Mutating a minibinder against an HTH cro/C1-type domain-containing protein

The target, an HTH cro/C1-type domain-containing protein from an Alphaproteobacteria bacterium: MTDEDLAAQVASNSDAALLPVEIDVKAIRATSNLSQVKFARMFGIKPATLRNWEQGRTTPEGPARALLTIIKNDPEAAFKALQITTRS

The starting design, a 91-residue minibinder: SPFIPFDFENVDTAEDVERLLAEMERNPDRISDRQAAELLLAMFRYRARSLEEGLSEEEEDEYIRLFERALEIVARFDIAAVLAALRRLIA

The two are predicted to dock like this:
């Protein structure tokens, strides 16, 4: 059982009241200690898009969902990878 | 002569990213979960470096397009496997 399996179930069940797992983008970003603007720039997301995701107006799909799932599942590994290039 | 291995270490410019992505897209069956993790790490290194240089809007749009292509490759793989590989690469 993987996050991809859960994501496929969510995609086939579009009724928000029945979704088993919702991506909480704000919580994921919070683990990074990055502002909305910095997080968006780091991961190639338009700031308006990130804001809409965090407000629940839209939901991440496709590659963006995969990236956010990676960060959600192991924020320490994801951010350590970033710190390799930003540590000095 | 055999194919050229994917070069994850010399990825400094948008042209380097484009060359790497094109090679991986042309050879999808040769990509392992380790190489998906190496691609992700290479994209992070490229982004951190490019942000230090101060990019134009055109350059930002190019980065977004390239990163989306990279993530399409990574999305083909089991995320747990990619994370395990990423942990080993940064240990």
């Amino acid at each position: 059982m993987t996050d991809e399996d859960l994501a496929a179930q969510v995609a086939s069940n579009s009724d928000a009241a029945l979704l088993p797992v919702e991506i909480d983008v704000k919580a994921i970003r919070a683990t990074s200690n990055l502002s909305q603007v910095k997080f968006a720039r780091m991961f190639g997301i338009k700031p308006a898009t990130l804001r809409n995701w965090e407000q629940g107006r839209t939901t991440p799909e496709g590659p963006a969902r995969a990236l956010l799932t990676i960060i959600k599942n192991d924020p320490e590994a994801a951010f350590k990878a970033l710190q390799i290039t930003t540590r000095s | 002569s055999p194919f050229i291995p994917f070069d994850f270490e010399n990825v400094d410019t948008a042209e380097d990213v484009e060359r790497l992505l094109a090679e991986m897209e042309r050879n999808p069956d040769r990509i392992s979960d380790r190489q998906a993790a190496e691609l992700l790490l290479a994209m992070f290194r490229y982004r951190a470096r490019s942000l230090e240089e101060g990019l134009s809007e055109e350059e930002e749009d190019e980065y977004i397009r390239l990163f989306e292509r990279a993530l399409e490759i990574v999305a083909r793989f089991d995320i747990a496997a990619v994370l395990a590989a990423l942990r080993r690469l940064i240990a």

The site is mostly helical, with nonpolar target residues such as M42, F43, L67, I70 and L82 alongside the target's charged R41 and D74. Binder helices 2, 3 and 4 face it. Residues below belong to the binder unless assigned to the target. All structures and mutation effects are computed, not measured.

1. Q: Is the R45F/L71Y mutant predicted to gain or lose affinity? A: It loses much of its predicted affinity. In the starting design, R45 on helix 2 rests against target T85, and L71 on helix 3 against target P63 and L67. The mutant cannot be placed reliably. The rings may be too bulky, but their effects cannot be separated.

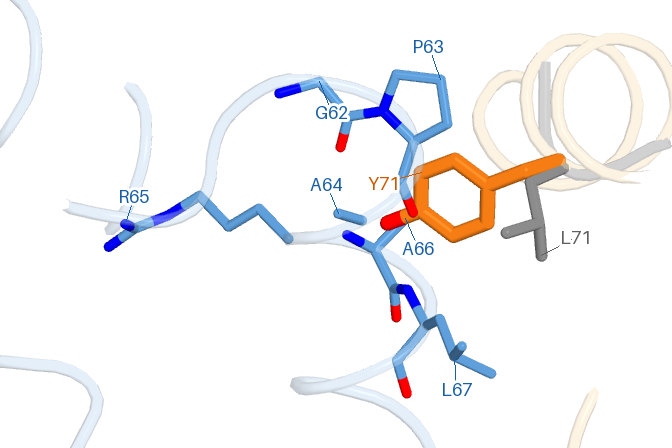
L71Y overlaid on the earlier pose near target P63 and L67, with the old side chain gray, the new one orange and target residues blue. Dashes in these pictures mark polar contacts in a single prediction; the text follows the consensus of the predictions, so the two can differ.

2. Q: Does predicted binding get better or worse with L41Y? A: Worse. L41 on helix 2 meets the small target A81, and tyrosine leaves the binding mode uncertain. A large ring with a polar tip probably suits this spot less well than leucine.

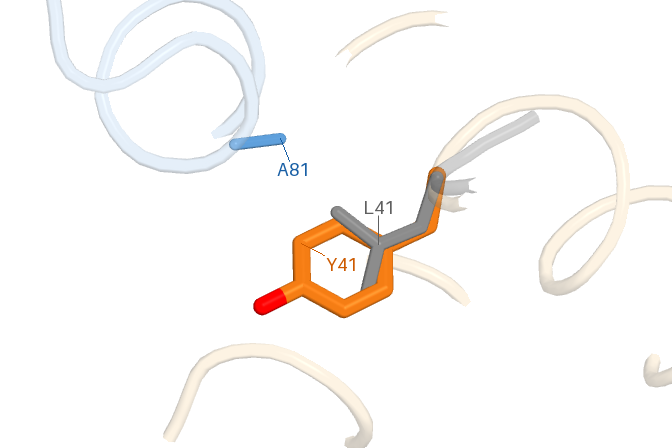
L41Y beside target A81.

3. Q: How would R47F/L51Y/Y63W/I64K change engagement with the target? A: It greatly weakens modelled engagement. R47 and Y63 originally hydrogen-bond to the backbone of target R41 and M42, respectively, while L51 and I64 pack nearby. No dependable complex emerges, possibly because both hydrogen-bonding groups are replaced at once.

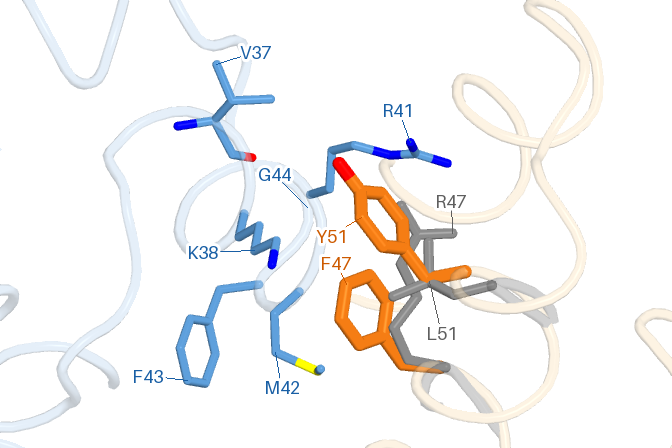
L51Y and R47F overlaid on the earlier pose near target R41 and M42.

4. Q: Would swapping the best design so far for F44L/R87N improve predicted binding? A: No, it is a setback, with no clear docking position. F44 on helix 2 nestles among target F43, A81 and L82, and R87 on helix 4 forms a salt bridge with target D74. Leucine offers less surface and asparagine has no charge, so either could be responsible.

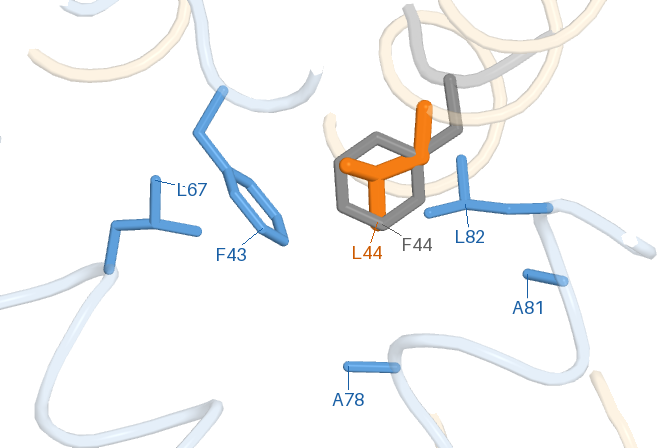
F44L among target F43, L67, A81 and L82.

5. Q: Does E60Q/Y63F/L71N/V74L leave binding unchanged? A: No, predicted binding falls sharply. The mutations remove the charge that pairs E60 with target R41 and the Y63 hydroxyl that can bond to target backbone. They also make position 71 polar and enlarge V74 beside target I70. The new contacts are uncertain, and any of these changes may contribute.

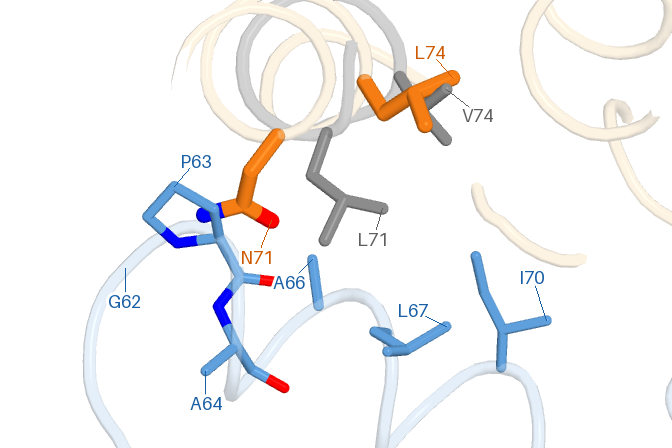
L71N and V74L overlaid on the earlier pose near target P63, L67 and I70.

6. Q: Will the target be bound less tightly after E60W/I64H? A: Yes, less tightly, by prediction. On helix 3, E60 pairs with target R41 and I64 lies against target G44. The mutant has no trustworthy placement; losing the salt bridge or fitting rings against this stretch may be the cost.

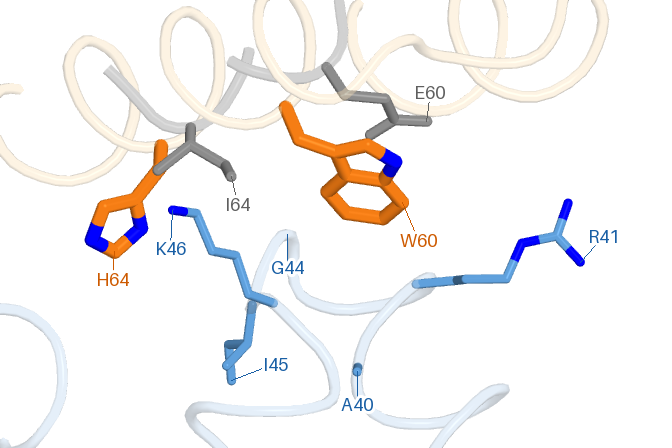
E60W and I64H near target R41, G44 and K46.

7. Q: Does L41F/R45T/L71F/A84P gain or lose affinity? A: It loses predicted affinity, and its pose is unresolved. The first three positions contact target A81, T85 and the P63/L67 patch, respectively, while A84 has no stable partner. The rings could crowd the interface, or proline could distort helix 4.

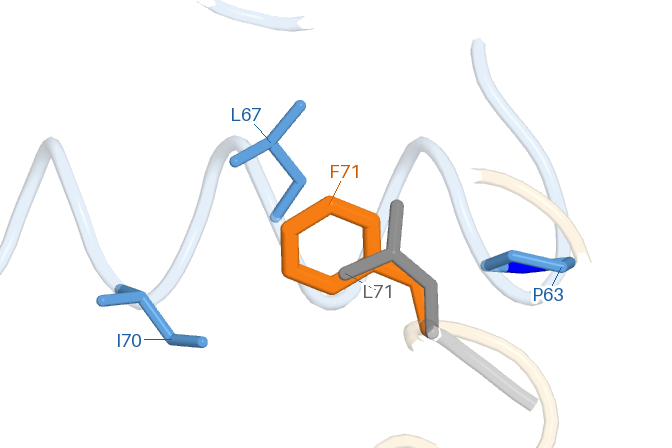
L71F near target P63, L67 and I70.

8. Q: Is binding expected to get better or worse with R45Q/E60R/F67D/L71Y? A: Far worse, with no convincing complex. E60R puts a positive charge where an acid pairs with target R41, and F67D puts a negative charge where a ring covers target F43 and L67. Repulsion and charge burial are plausible causes, though neither is isolated.

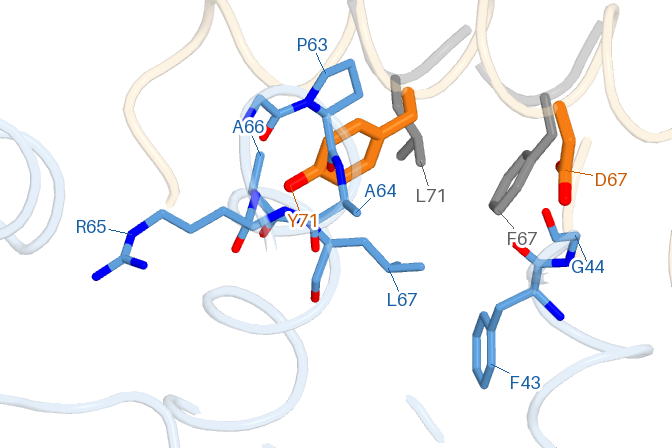
L71Y and F67D overlaid on the earlier pose near target F43, P63 and L67.

9. Q: How would V74M change engagement? A: It weakens predicted engagement. V74 on helix 3 only grazes target I70. The longer methionine may lack room, but without a reliable pose the contacts cannot settle this.

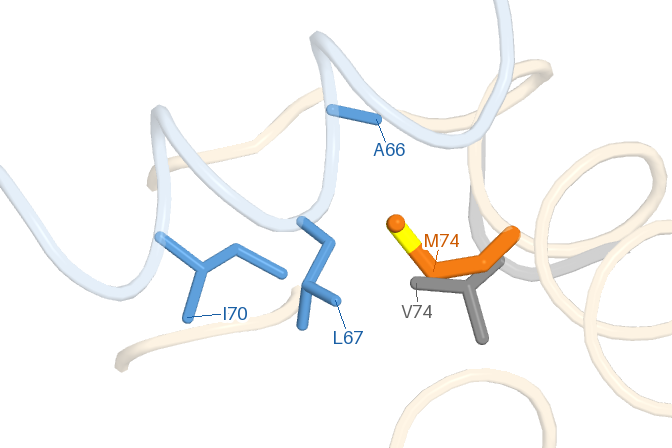
V74M near target A66, L67 and I70.

10. Q: Would R45D improve on the best design so far? A: No, it is a large predicted setback, and the binder's placement becomes doubtful. R45 contacts only target T85, which hardly explains so big a loss. Reversed charge, shorter reach or aspartate's poor fit in helices might matter.

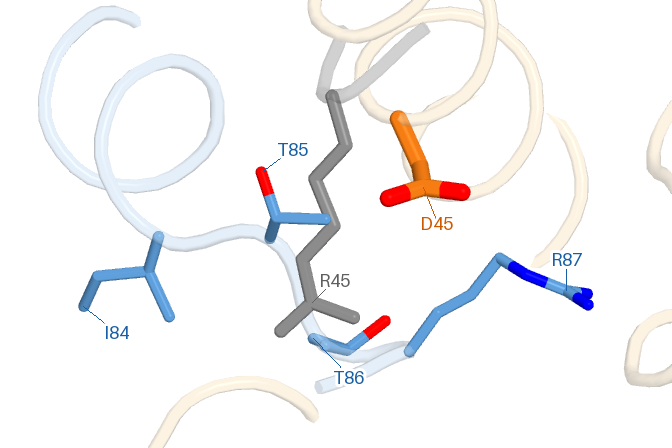
R45D near target I84, T85 and R87.

11. Q: Does L51Y/Y63R leave binding unchanged? A: No, computed binding goes down. L51 lies against target R41 and M42, and Y63 bonds to the backbone of target M42. No firm arrangement replaces these contacts; extra bulk or positive charge near target R41 may be unwelcome.

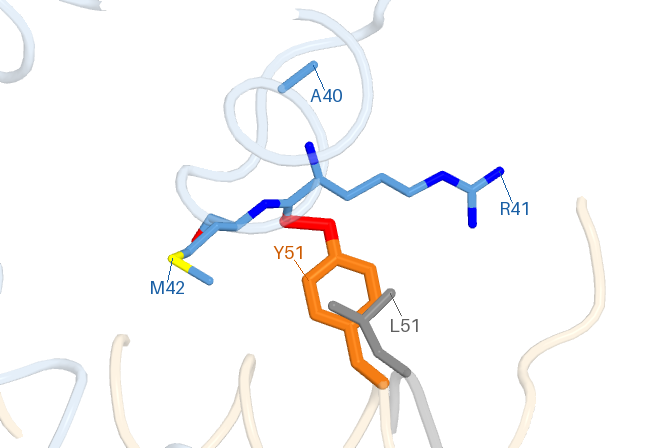
L51Y near target A40, R41 and M42.

12. Q: Will the target be bound less tightly after V11A/A42L/E52R/I90L? A: No, more tightly in the prediction, and all four mutations are carried forward. Only position 90, on helix 4, touches the target steadily. Leucine keeps the contacts with target A77, K80 and A81, gives up target I84, and adds a backbone hydrogen bond to target K80. Elsewhere, F44 reaches target A78, while R87 loses its packing against target D74. I90L is a plausible contributor, but the other three could act indirectly.

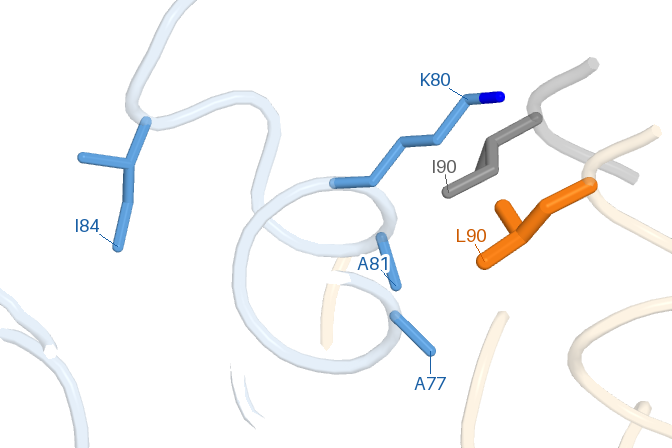
I90L near target A77, K80, A81 and I84.

13. Q: Does R45T/S56T/F67Q/E68N gain or lose affinity? A: It loses predicted affinity. Position 67 trades packing against target F43 and L67 for a hydrogen bond to the target F43 backbone, and position 68 makes fuller contact with target P63. T45 brushes target A81 but loses arginine's light touch on target Q83, while loop position 56 has no steady contact. These shifts do not clearly explain the loss.

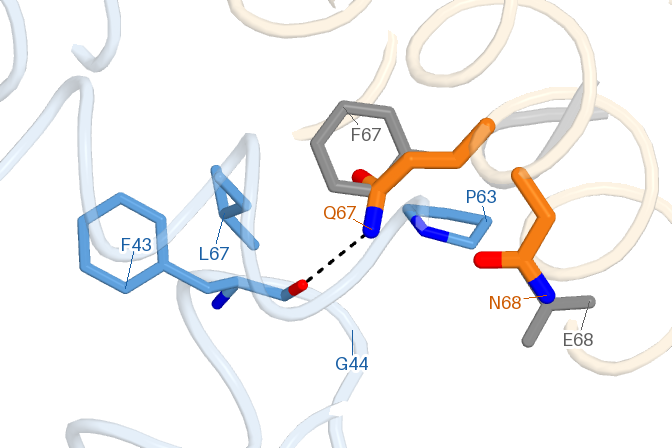
F67Q and E68N near target F43, G44, P63 and L67.

14. Q: Does predicted binding get better or worse with F67Q alone? A: Better, and it joins the best design so far. Glutamine replaces the ring's nonpolar contacts with hydrogen bonds to the backbone of target F43 and G44. R47 also gains contact with target L82, and I79 with target T69. A neutral amide probably satisfies backbone groups that phenylalanine cannot. The previous mutant's loss therefore seems to involve its other mutations.

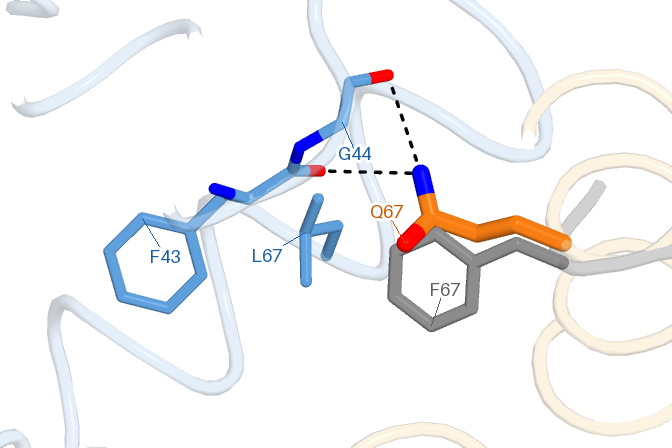
F67Q near target F43, G44 and L67.

15. Q: How would P28L/A48G change engagement? A: It strengthens modelled engagement, and both mutations are kept. Loop position 28 has no lasting target contact before or after, and glycine at 48 on helix 2 reduces contact with target L82. The contacts do not explain the gain, and neither mutation is tested alone.

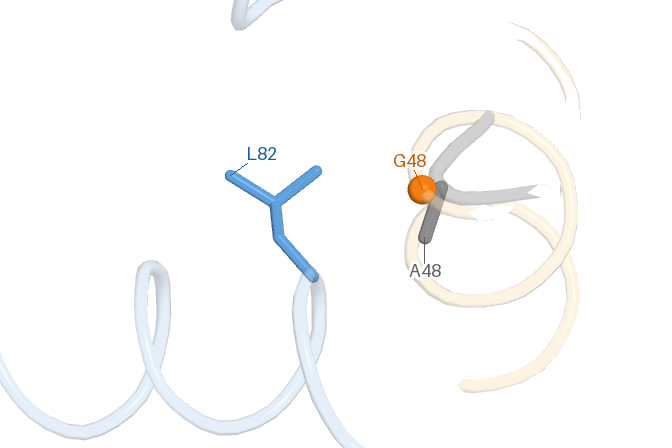
A48G beside target L82.

16. Q: Would E68N improve on the best design so far? A: No, it is predicted to be a lateral change and is not kept. Both side chains just skim target P63 from helix 3, suggesting that the charge here matters little.

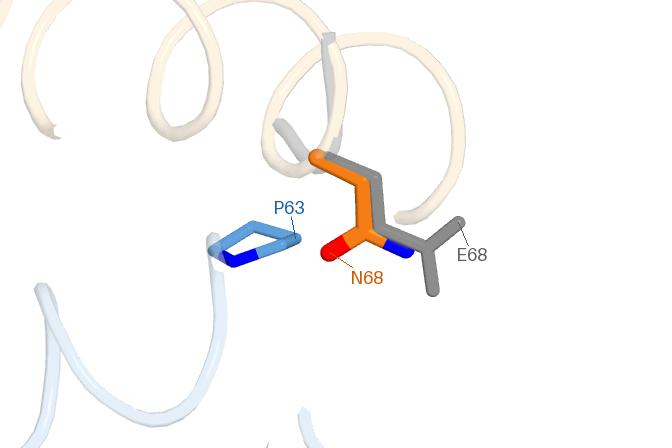
E68N beside target P63.

17. Q: Does A80P leave binding unchanged? A: Yes, predicted binding is about the same, and alanine stays. Neither residue contacts the target consistently. Proline often disrupts helices, but this spot in helix 4 appears to tolerate it.

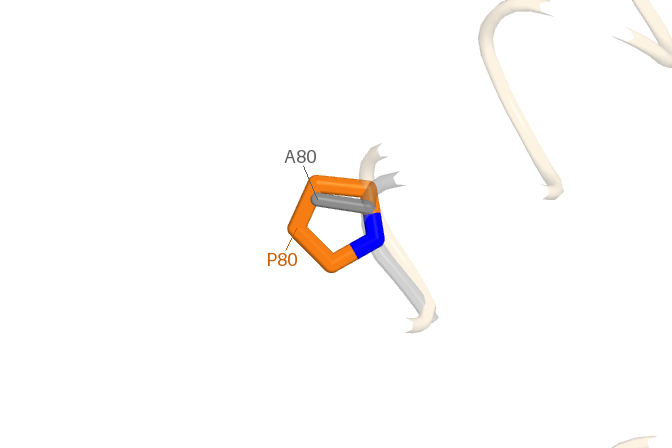
A80P, with no target residue close enough to draw.

18. Q: Will the target be bound less tightly after F44L/R47Y/L71M/L86F? A: Yes, far less tightly, by prediction, with no credible pose. Beforehand, F44 contacts target F43, L67, A81 and L82, R47 bonds to the target R41 backbone, L71 covers target P63 and L67, and L86 grazes target A77. Disturbing several anchors together probably accounts for the loss.

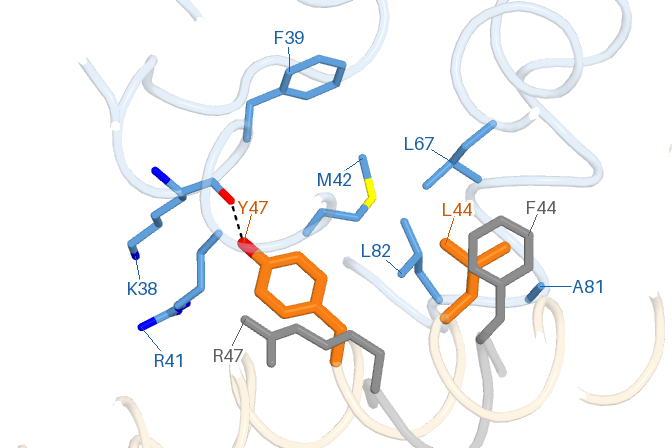
F44L and R47Y near target R41, L67, A81 and L82.

19. Q: Does R47I/Q67V gain or lose affinity? A: It loses a great deal of predicted affinity. R47 and Q67 bond to the backbone of target R41, F43 and G44. The mutant's contacts are uncertain, but neither short, nonpolar replacement can make side-chain hydrogen bonds, which likely matters.

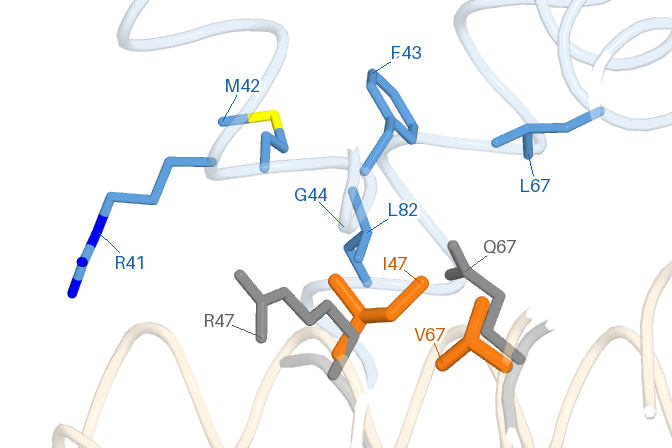
R47I and Q67V overlaid on the earlier pose near target R41, F43 and G44.

The best design overall is mutant 15, which carries V11A, P28L, A42L, A48G, E52R, F67Q and I90L. It is predicted to bind far better than the start, and its interface is modelled with confidence.

Its sequence: SPFIPFDFENADTAEDVERLLAEMERNLDRISDRQAAELLLLMFRYRGRSLREGLSEEEEDEYIRLQERALEIVARFDIAAVLAALRRLLA

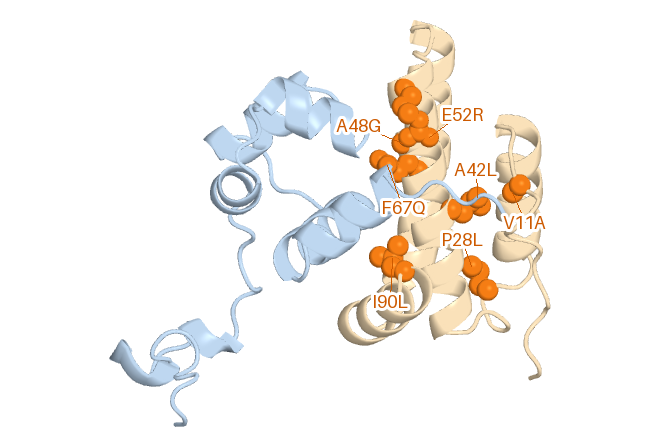
The final complex, with the target pale blue, the binder pale orange and side chains that differ from the start as orange spheres.

The predictions favor a closely fitted nonpolar core: aromatic F44 among target F43, L67, A81 and L82, with leucines at 41 against target A81, at 51 against target R41 and M42, and at 71 against target P63 and L67. L40, I79 and L83, never varied, cover target I70, while L90 meets target A77, K80 and A81.

Beside that core, they favor long polar side chains that reach the target's backbone: arginine at 47 and, with the clearest support, glutamine at 67. Salt bridges from D61 to target K46 and from R87 to target D74 complete the modelled interface.

They disfavor tyrosine at 41, methionine at 74 and especially aspartate at 45, each tested alone. Every mutant that replaces F44, R47, L51, E60, Y63, I64 or L71 also fares worse, although those residues are only ever changed in combination with others.